# Side-chain substitutions in a minibinder against the copper chaperone PCu(A)C

The target was the copper chaperone PCu(A)C from Alcanivorax.

Target sequence: MLNHFYKKTCQGAALAAFLCSGIVHADVSISEGWLRAVPPVSPTMAGYLTVTNNGAFSVKIIGASSEVAGHTMLHSMKTLKDGTRKMGHLHHIMLEPGESFSLSPGGDHLMLMKLRRVPQPGESVTVCLMPEEGDEICANLPVLREAPEV

Starting minibinder sequence: GIVKLYVIINFINKKGEKKKQIYLFEIKEKKSKKILEELIKLLKKEGIDARLIVKRPGKKNIEFKVKPEKLKILSEQSLEGLELLIEMVVENLQ

This is the structural model for those sequences.
């Protein structure tokens, strides 16, 4: 990573011309994350979290993953004024500097599908958000029956 | 193209009140028949009173009904579980 137009290098080496090949998202964080407990034979689980961009640059989240699921998706759910719940893919989350986005019960959420095993209350599960560029942002999410208290 | 799928369920809540919930998906038209078939199997297996409607621009709606003998009593948690199962069927098939 370069930090100066003539001397941008990773690891403090003197350096050359730059175009950064990797972006570390140390300023993007996950909070208030949890997976909703399901019966042990369930093929799916829902997950919830808040992601915050504390960095100086926009971040675009385009997916999610977890080791316990064969497939993890960002889903949208919007309640229309007549009470209809419109379901769909949440294709990305755009986070401007300082912005947060919440995946919450009754709203947008994670769907962990094709579960290889069904984690139970008392366990934690690693879930990662995948930005369009750079490293994944990961957190350990507890399995809970109800939303955690703030 | 993309068409609209409505999944309309009727149930009794824990207070004994009749309730209706409507789910809307946008799906590929070429997948609609298979999605309907699998949703019908799920809803019959779960004993859910339901109406499925595929609305296609400029074409007649495709409708199907699942009519169990009695309306099922669903808690909020059971309704959320059913919602996830419905989402899973639709998502896995498109």
């Amino acid at each position: 990573m370069l930090n100066h137009f003539y001397k941008k290098t990773c690891q403090g080496a003197a350096l050359a011309a730059f175009l950064c090949s990797g972006i570390v998202h140390a300023d993007v964080s996950i909070s208030e994350g949890w997976l909703r407990a399901v019966p042990p034979v369930s093929p799916t689980m829902a997950g919830y979290l808040t992601v915050t961009n504390n960095g100086a640059f926009s971040v675009k989240i385009i997916g999610a993953s977890s080791e316990v699921a064969g497939h993890t998706m960002l889903h949208s759910m919007k309640t229309l004024k007549d009470g209809t719940r419109k379901m769909g893919h949440l294709h990305h989350i755009m986070l401007e500097p300082g912005e947060s986005f919440s995946l919450s019960p009754g709203g947008d959420h994670l769907m962990l599908m094709k579960l290889r095993r069904v984690p139970q209350p008392g366990e934690s599960v690693t879930v990662c958000l995948m930005p369009e560029e750079g490293d994944e942002i990961c957190a350990n999410l507890p399995v809970l029956r109800e939303a955690p208290e703030v | 193209g993309i068409v609209k799928l409505y999944v309309i369920i009727n149930f009794i809540n824990k207070k004994g009140e009749k309730k209706k919930q409507i789910y809307l998906f946008e799906i590929k038209e070429k997948k609609s028949k298979k999605i309907l078939e699998e949703l019908i199997k799920l809803l019959k297996k779960e004993g859910i009173d339901a109406r499925l409607i595929v609305k296609r621009p400029g074409k007649k709606n495709i409708e199907f009904k699942v009519k169990p003998e009695k309306l099922k009593i669903l808690s909020e948690q059971s309704l959320e579980g059913l919602e996830l199962l419905i989402e899973m069927v639709v998502e896995n098939l498109q």

Every structure and binding effect described here was computed, not measured.

1. The first variant combined Leu24His and Leu84Val. In the starting binder, the parent sequence, Leu24 lay on the second strand, pairing its backbone with target Arg85 and Met87 and resting against Lys86. Leu84, on the second helix, touched target Ala46. The variant was predicted to destabilize the complex greatly and was set aside. His24 kept the leucine's contacts, but binder Glu26 lost its salt bridge to target Lys86, and the shorter Val84 only grazed the target. Either loss could have been responsible.

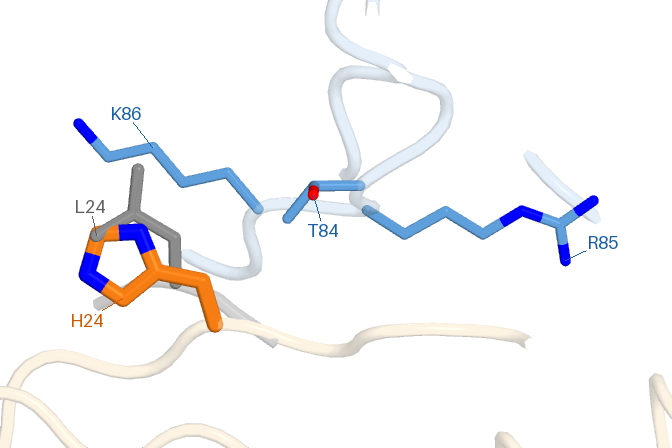
Leu24His is shown beside target Thr84, Arg85 and Lys86, with the old side chain gray, the new one orange and target residues blue. Only one of the repeated predictions is pictured each time, with dashes for its possible hydrogen bonds; the text counts only contacts that most of the models share.

2. Leu24Gly and Glu26Trp replaced the two strand residues that met target Lys86, one through packing and the other through charge. The modelled interaction became far weaker, and the parent sequence stood. Gly24 preserved the backbone hydrogen bonds but offered the lysine no side chain, while Trp26 hardly reached it. Backbone pairing alone was apparently insufficient, and glycine may also have loosened the strand.

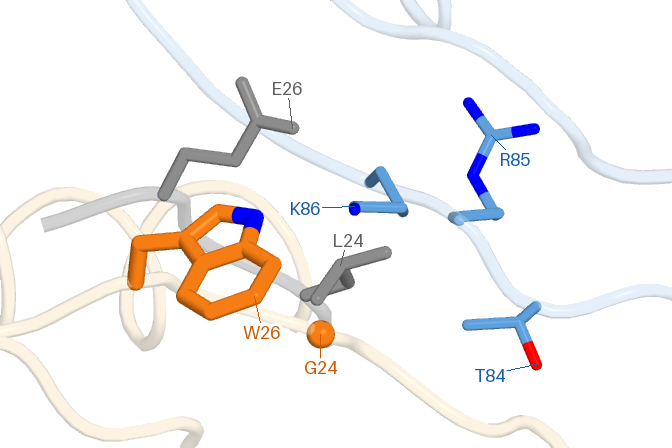
Leu24Gly and Glu26Trp are shown with target Thr84, Arg85 and Lys86.

3. Gln21Leu was paired with Glu83Tyr. On the strand, Gln21 had hydrogen-bonded to the backbone of target Gly83 and leaned on Arg85; on the helix, Glu83 had formed a salt bridge with target Arg85 and touched Met87. Predicted binding was essentially unchanged, and neither substitution was kept. Leu21 still lay against target Arg85, Tyr83 reached target Met77, and binder Glu80 gained a hydrogen bond to target Tyr48. These gains may have offset the lost polar bonds and reduced packing on target Met87.

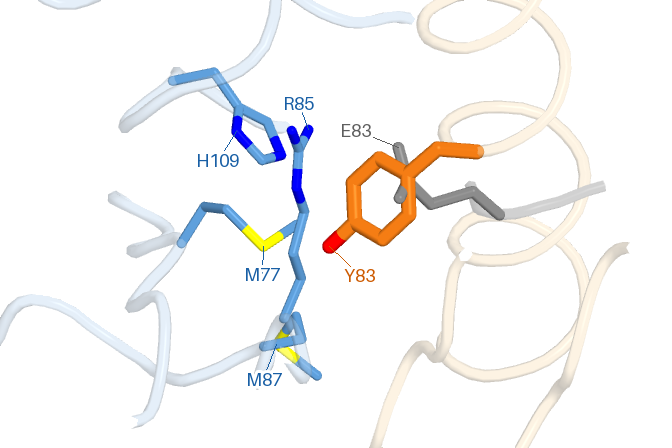
Glu83Tyr is shown among target Met77, Arg85, Met87 and His109.

4. Phe25Pro altered a strand residue lying against target Met87, and Leu84Ser replaced the leucine over target Ala46. This variant was expected to be a much weaker binder and was dropped. Pro25 still touched the methionine, but Ser84 made almost no contact, and binder Gln21 and Ile22 shifted or lost contacts. Proline probably distorted the strand, while a small polar serine was likely a poor substitute for leucine on a nonpolar surface.

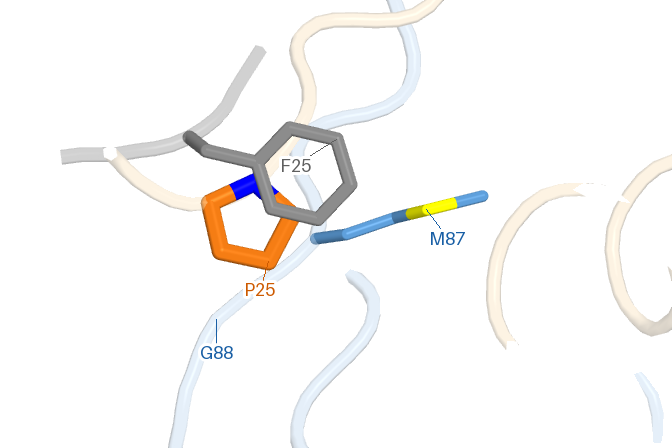
Phe25Pro is shown next to target Met87 and Gly88.

5. Leu84Gln and Glu91Arg both lay on the helix, where the original residues touched target Ala46 and His75, respectively. The pair was predicted to diminish binding, so the parent sequence remained. Each new side chain kept its predecessor's partner, leaving no explanation in the contacts. Burying a polar amide in place of leucine was one possible cost.

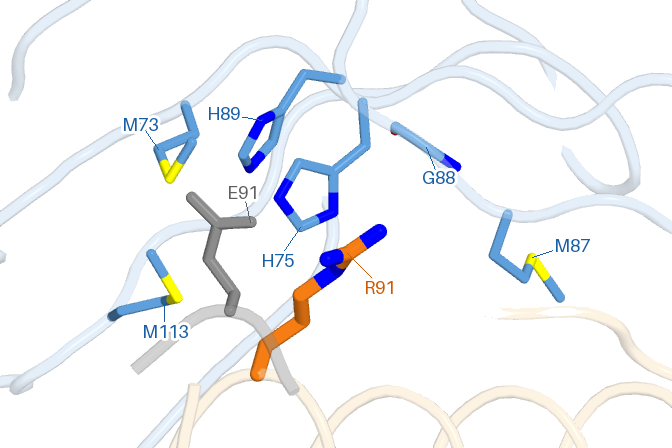
Glu91Arg is shown with target residues including Met73, His75 and Met113.

6. The next variant carried Tyr23Gln and Glu87Leu. Tyr23 had rested on target Arg85 and Met87, while Glu87, on the helix, had hydrogen-bonded to target His109 and touched Met111. The modelled interaction weakened, and both substitutions were discarded. Leu87 lay against target His75 and Met111 but could not supply the hydrogen bond. Gln23 lost target Arg85, and binder Gln21 lost its bond to target Gly83, so the cost may have been spread over helix and strand.

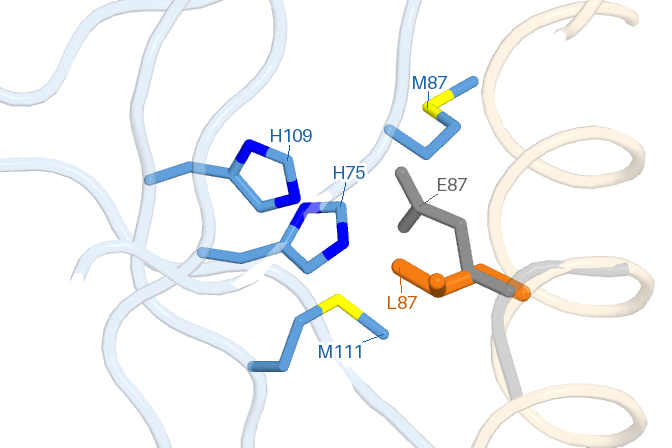
Glu87Leu is shown among target His75, Met87, His109 and Met111.

7. Glu87Phe and Glu91Phe put aromatic rings in place of the glutamates facing target His109, Met111 and His75. They were predicted to destabilize the complex and were not retained. Phe87 contacted target His75, Met87 and Met111, and Phe91 reached target Met73, His75 and Gly88. The broader packing apparently failed to repay the lost hydrogen bond to His109, or the two rings were too bulky together.

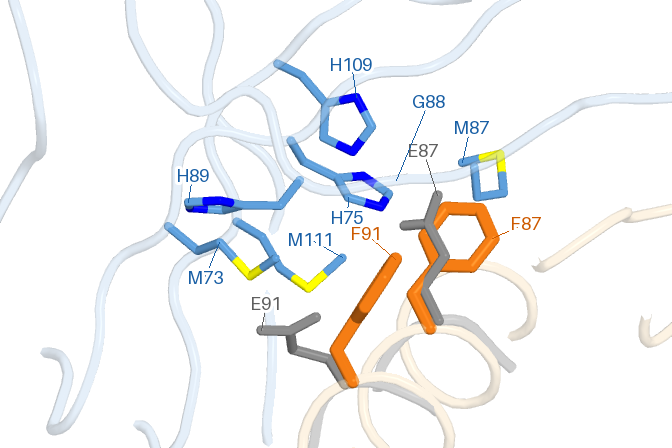
Glu87Phe and Glu91Phe are shown with target residues including Met73, His75, His109 and Met111.

8. Leu84Ile and Glu87Thr changed the helix residues that met target Ala46 and His109, respectively. The result was expected to be a weaker binder and did not replace the parent sequence. Ile84 touched target Thr44 and Met111 instead of Ala46. Thr87 lay against target His75 and Met111 but seemed too short to bond to His109. Both new residues were also β-branched, a shape that helices tend to accommodate poorly.

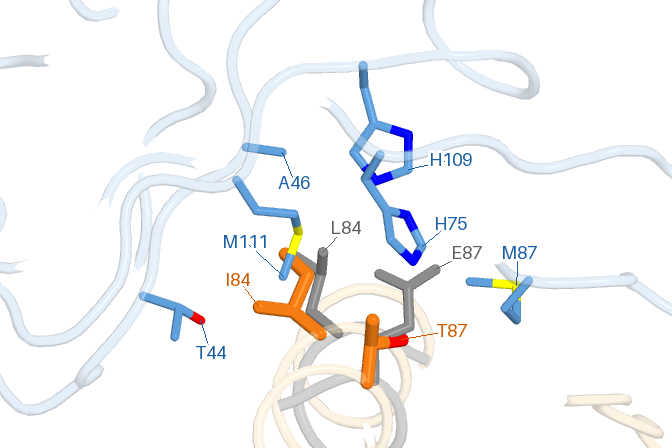
Leu84Ile and Glu87Thr are shown with target residues including Thr44, Ala46, His109 and Met111.

9. Tyr23Arg and Glu87Tyr replaced the ring over target Arg85 and Met87 and the glutamate bonded to target His109. Binding was predicted to diminish sharply, and the variant was abandoned. The binder could not be placed reliably on the target, so no new contacts could be assigned. Repulsion between Arg23 and target Arg85, or crowding by Tyr87, remained conjecture.

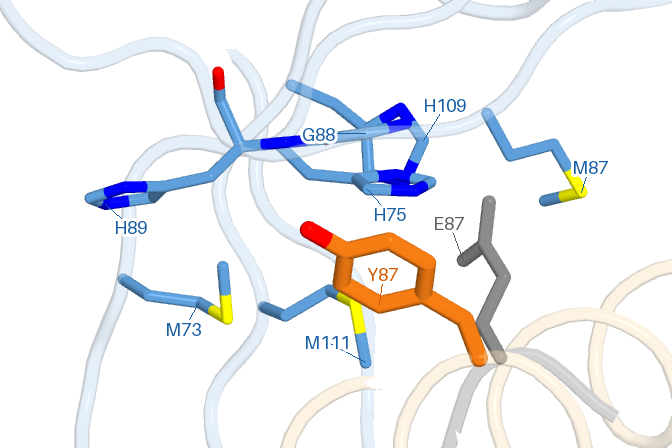
Glu87Tyr is shown with target residues including His75, Met87, His109 and Met111.

10. Tyr23Glu and Glu87Gln altered the same two positions, with the same original partners. The modelled interaction stayed about as strong, and the parent sequence was retained. Gln87 kept the hydrogen bond to target His109 while lying against His75, Met87 and Met111. Glu23 touched only target Met87, and binder Gln21 lost its bond to target Gly83. Because variant 6 had shared those strand losses, the comparison suggested that hydrogen bonding at binder position 87 mattered and that a neutral amide could provide it.

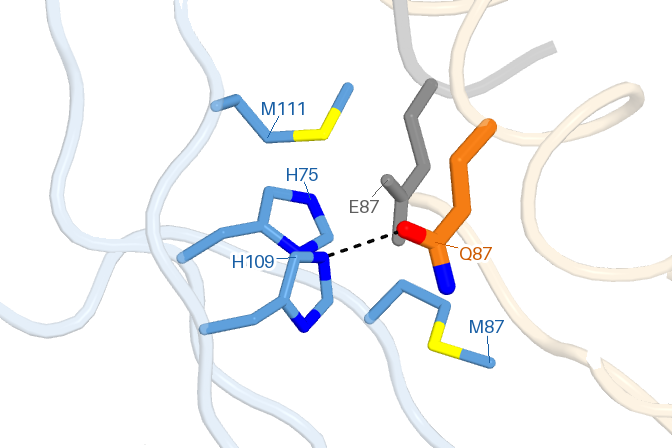
Glu87Gln is shown among target His75, Met87, His109 and Met111.

11. Leu24Val shortened the side chain on target Lys86, and Glu87Arg reversed the charge facing target His109. Together they were predicted to destabilize the complex severely, and neither was carried forward. Arg87 still hydrogen-bonded to His109 and packed widely, and Val24 touched target Thr84 and Lys86, but binder Glu26 lost its salt bridge. That loss, or a large cation among the target's histidines and methionines, may have outweighed the preserved bond.

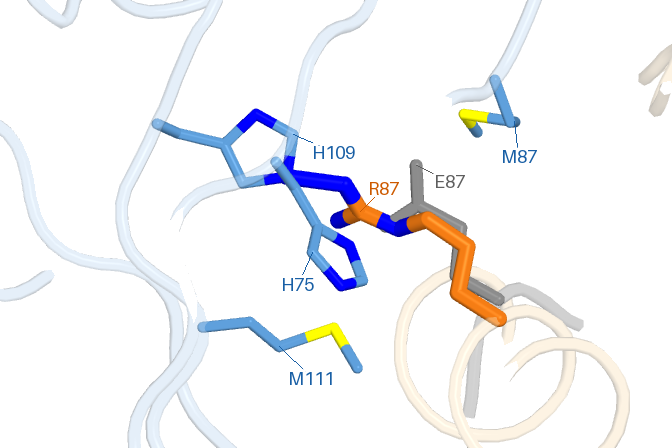
Glu87Arg is shown with target His75, Met87, His109 and Met111.

12. Ile22Glu accompanied Glu87Leu. Ile22 had touched target Thr84 and paired its backbone with Arg85, while Glu87 had bonded to target His109. A weaker binder was predicted, leaving the parent sequence in place. Glu22 reproduced the isoleucine's contacts, whereas Leu87 packed against target His75, Met87 and Met111 without a hydrogen bond. The missing bond was again a likely cause, although the new charge on the strand could have contributed.

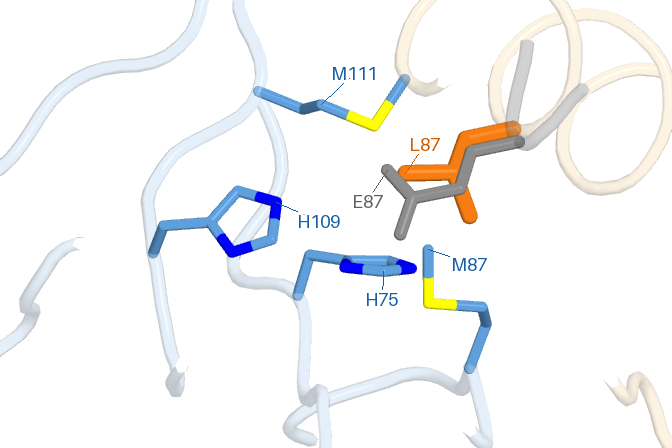
Glu87Leu is shown beside target His75, Met87, His109 and Met111.

13. Leu24Lys and Glu83Asp replaced the leucine on target Lys86 and the glutamate that met target Arg85 and Met87. The modelled interaction grew weaker, and the variant was set aside. Asp83 kept the salt bridge but no longer touched the methionine. Lys24 retained only its backbone bonds, perhaps repelled by the target lysine. The salt bridge from binder Glu26 disappeared, as it had with His24 and Val24, suggesting that Leu24 helped hold target Lys86 in position.

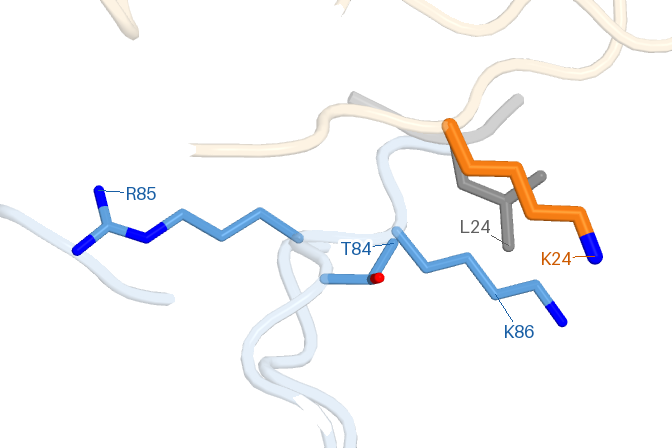
Leu24Lys is shown next to target Thr84, Arg85 and Lys86.

14. Ile22Thr changed the strand residue against target Thr84, and Glu91Ile changed the helix residue against target His75. The pair was predicted to boost binding, and this variant became the parent sequence. Thr22 kept the earlier contacts. Ile91 touched target Met111 and Met113 as well as His75, and binder Met88 also gained contact with Met111. A compact hydrophobic side chain probably suited this methionine-rich surface better than a carboxylate, although neither substitution was tested alone.

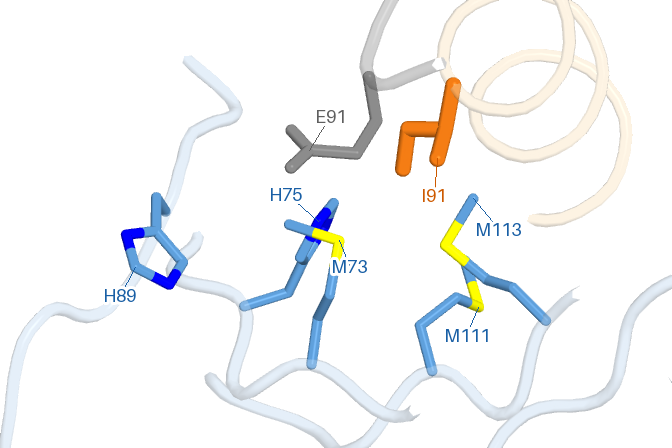
Glu91Ile is shown among target Met73, His75, His89, Met111 and Met113.

15. Gly81Tyr and Glu87Gln were made on the helix of the new parent sequence. There, Gly81 had no consistent target contact, while Glu87 hydrogen-bonded to target His75 and His109 and touched Met87 and Met111. The variant was predicted to stabilize the complex, and both substitutions were kept. Tyr81 lay against target loop residues Val38, Pro39 and Ser42, hydrogen-bonding to the serine, and Gln87 preserved both histidine bonds. Binder Leu84 and Leu85 gained contacts along target Pro43 to Met45, while binder Met88 lost those with Met45 and Met111. The newly engaged loop was a plausible source of the gain, but the tyrosine's effect was not isolated.

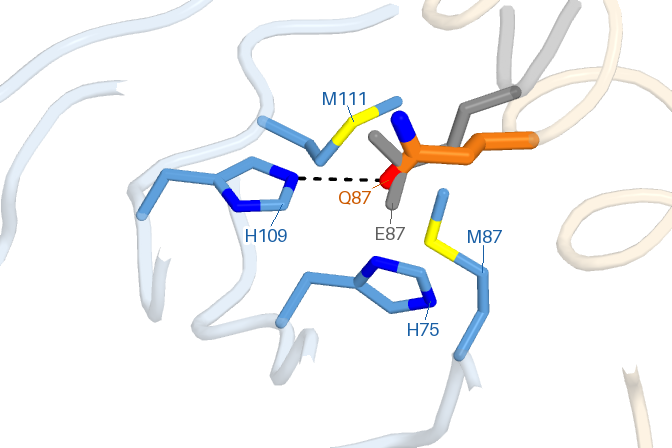
Glu87Gln is shown with target His75, Met87, His109 and Met111.

The best design overall was variant 15, carrying Ile22Thr, Gly81Tyr, Glu87Gln and Glu91Ile. It was expected to be a much stronger binder than the starting design, and its interface was modelled with confidence.

Final sequence: GIVKLYVIINFINKKGEKKKQTYLFEIKEKKSKKILEELIKLLKKEGIDARLIVKRPGKKNIEFKVKPEKLKILSEQSLEYLELLIQMVVINLQ

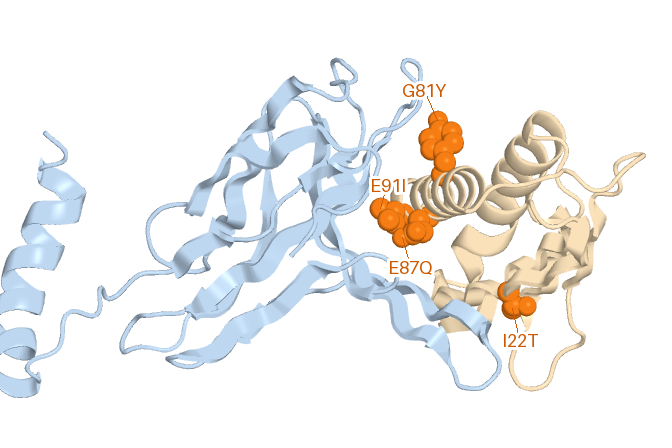
The whole final complex is shown with the target pale blue, the binder pale orange and the side chains that differ from the start as orange spheres.

Against this target, the predictions favored a binder strand paired with target Arg85 and Met87, with binder Leu24 and Glu26 jointly holding target Lys86. On the binder's helix they favored leucine at position 84 over target Ala46, and glutamine or glutamate at 87 to hydrogen-bond with the target histidines. The best design added a compact hydrophobic residue at 91 among the target methionines and a tyrosine at 81 against the target loop. Binder positions 21, 22, 23 and 83 tolerated some change.

Because substitutions always came in pairs, the features to avoid were inferred. In the binder, the predictions disfavored replacing Leu24 or Leu84, even with similar residues, putting glycine or proline in the paired strand, and giving position 87 a nonpolar, aromatic, short or positively charged side chain. Added packing accompanied stronger predicted binding only where the salt bridge to target Lys86 and the hydrogen bond to target His109 both survived.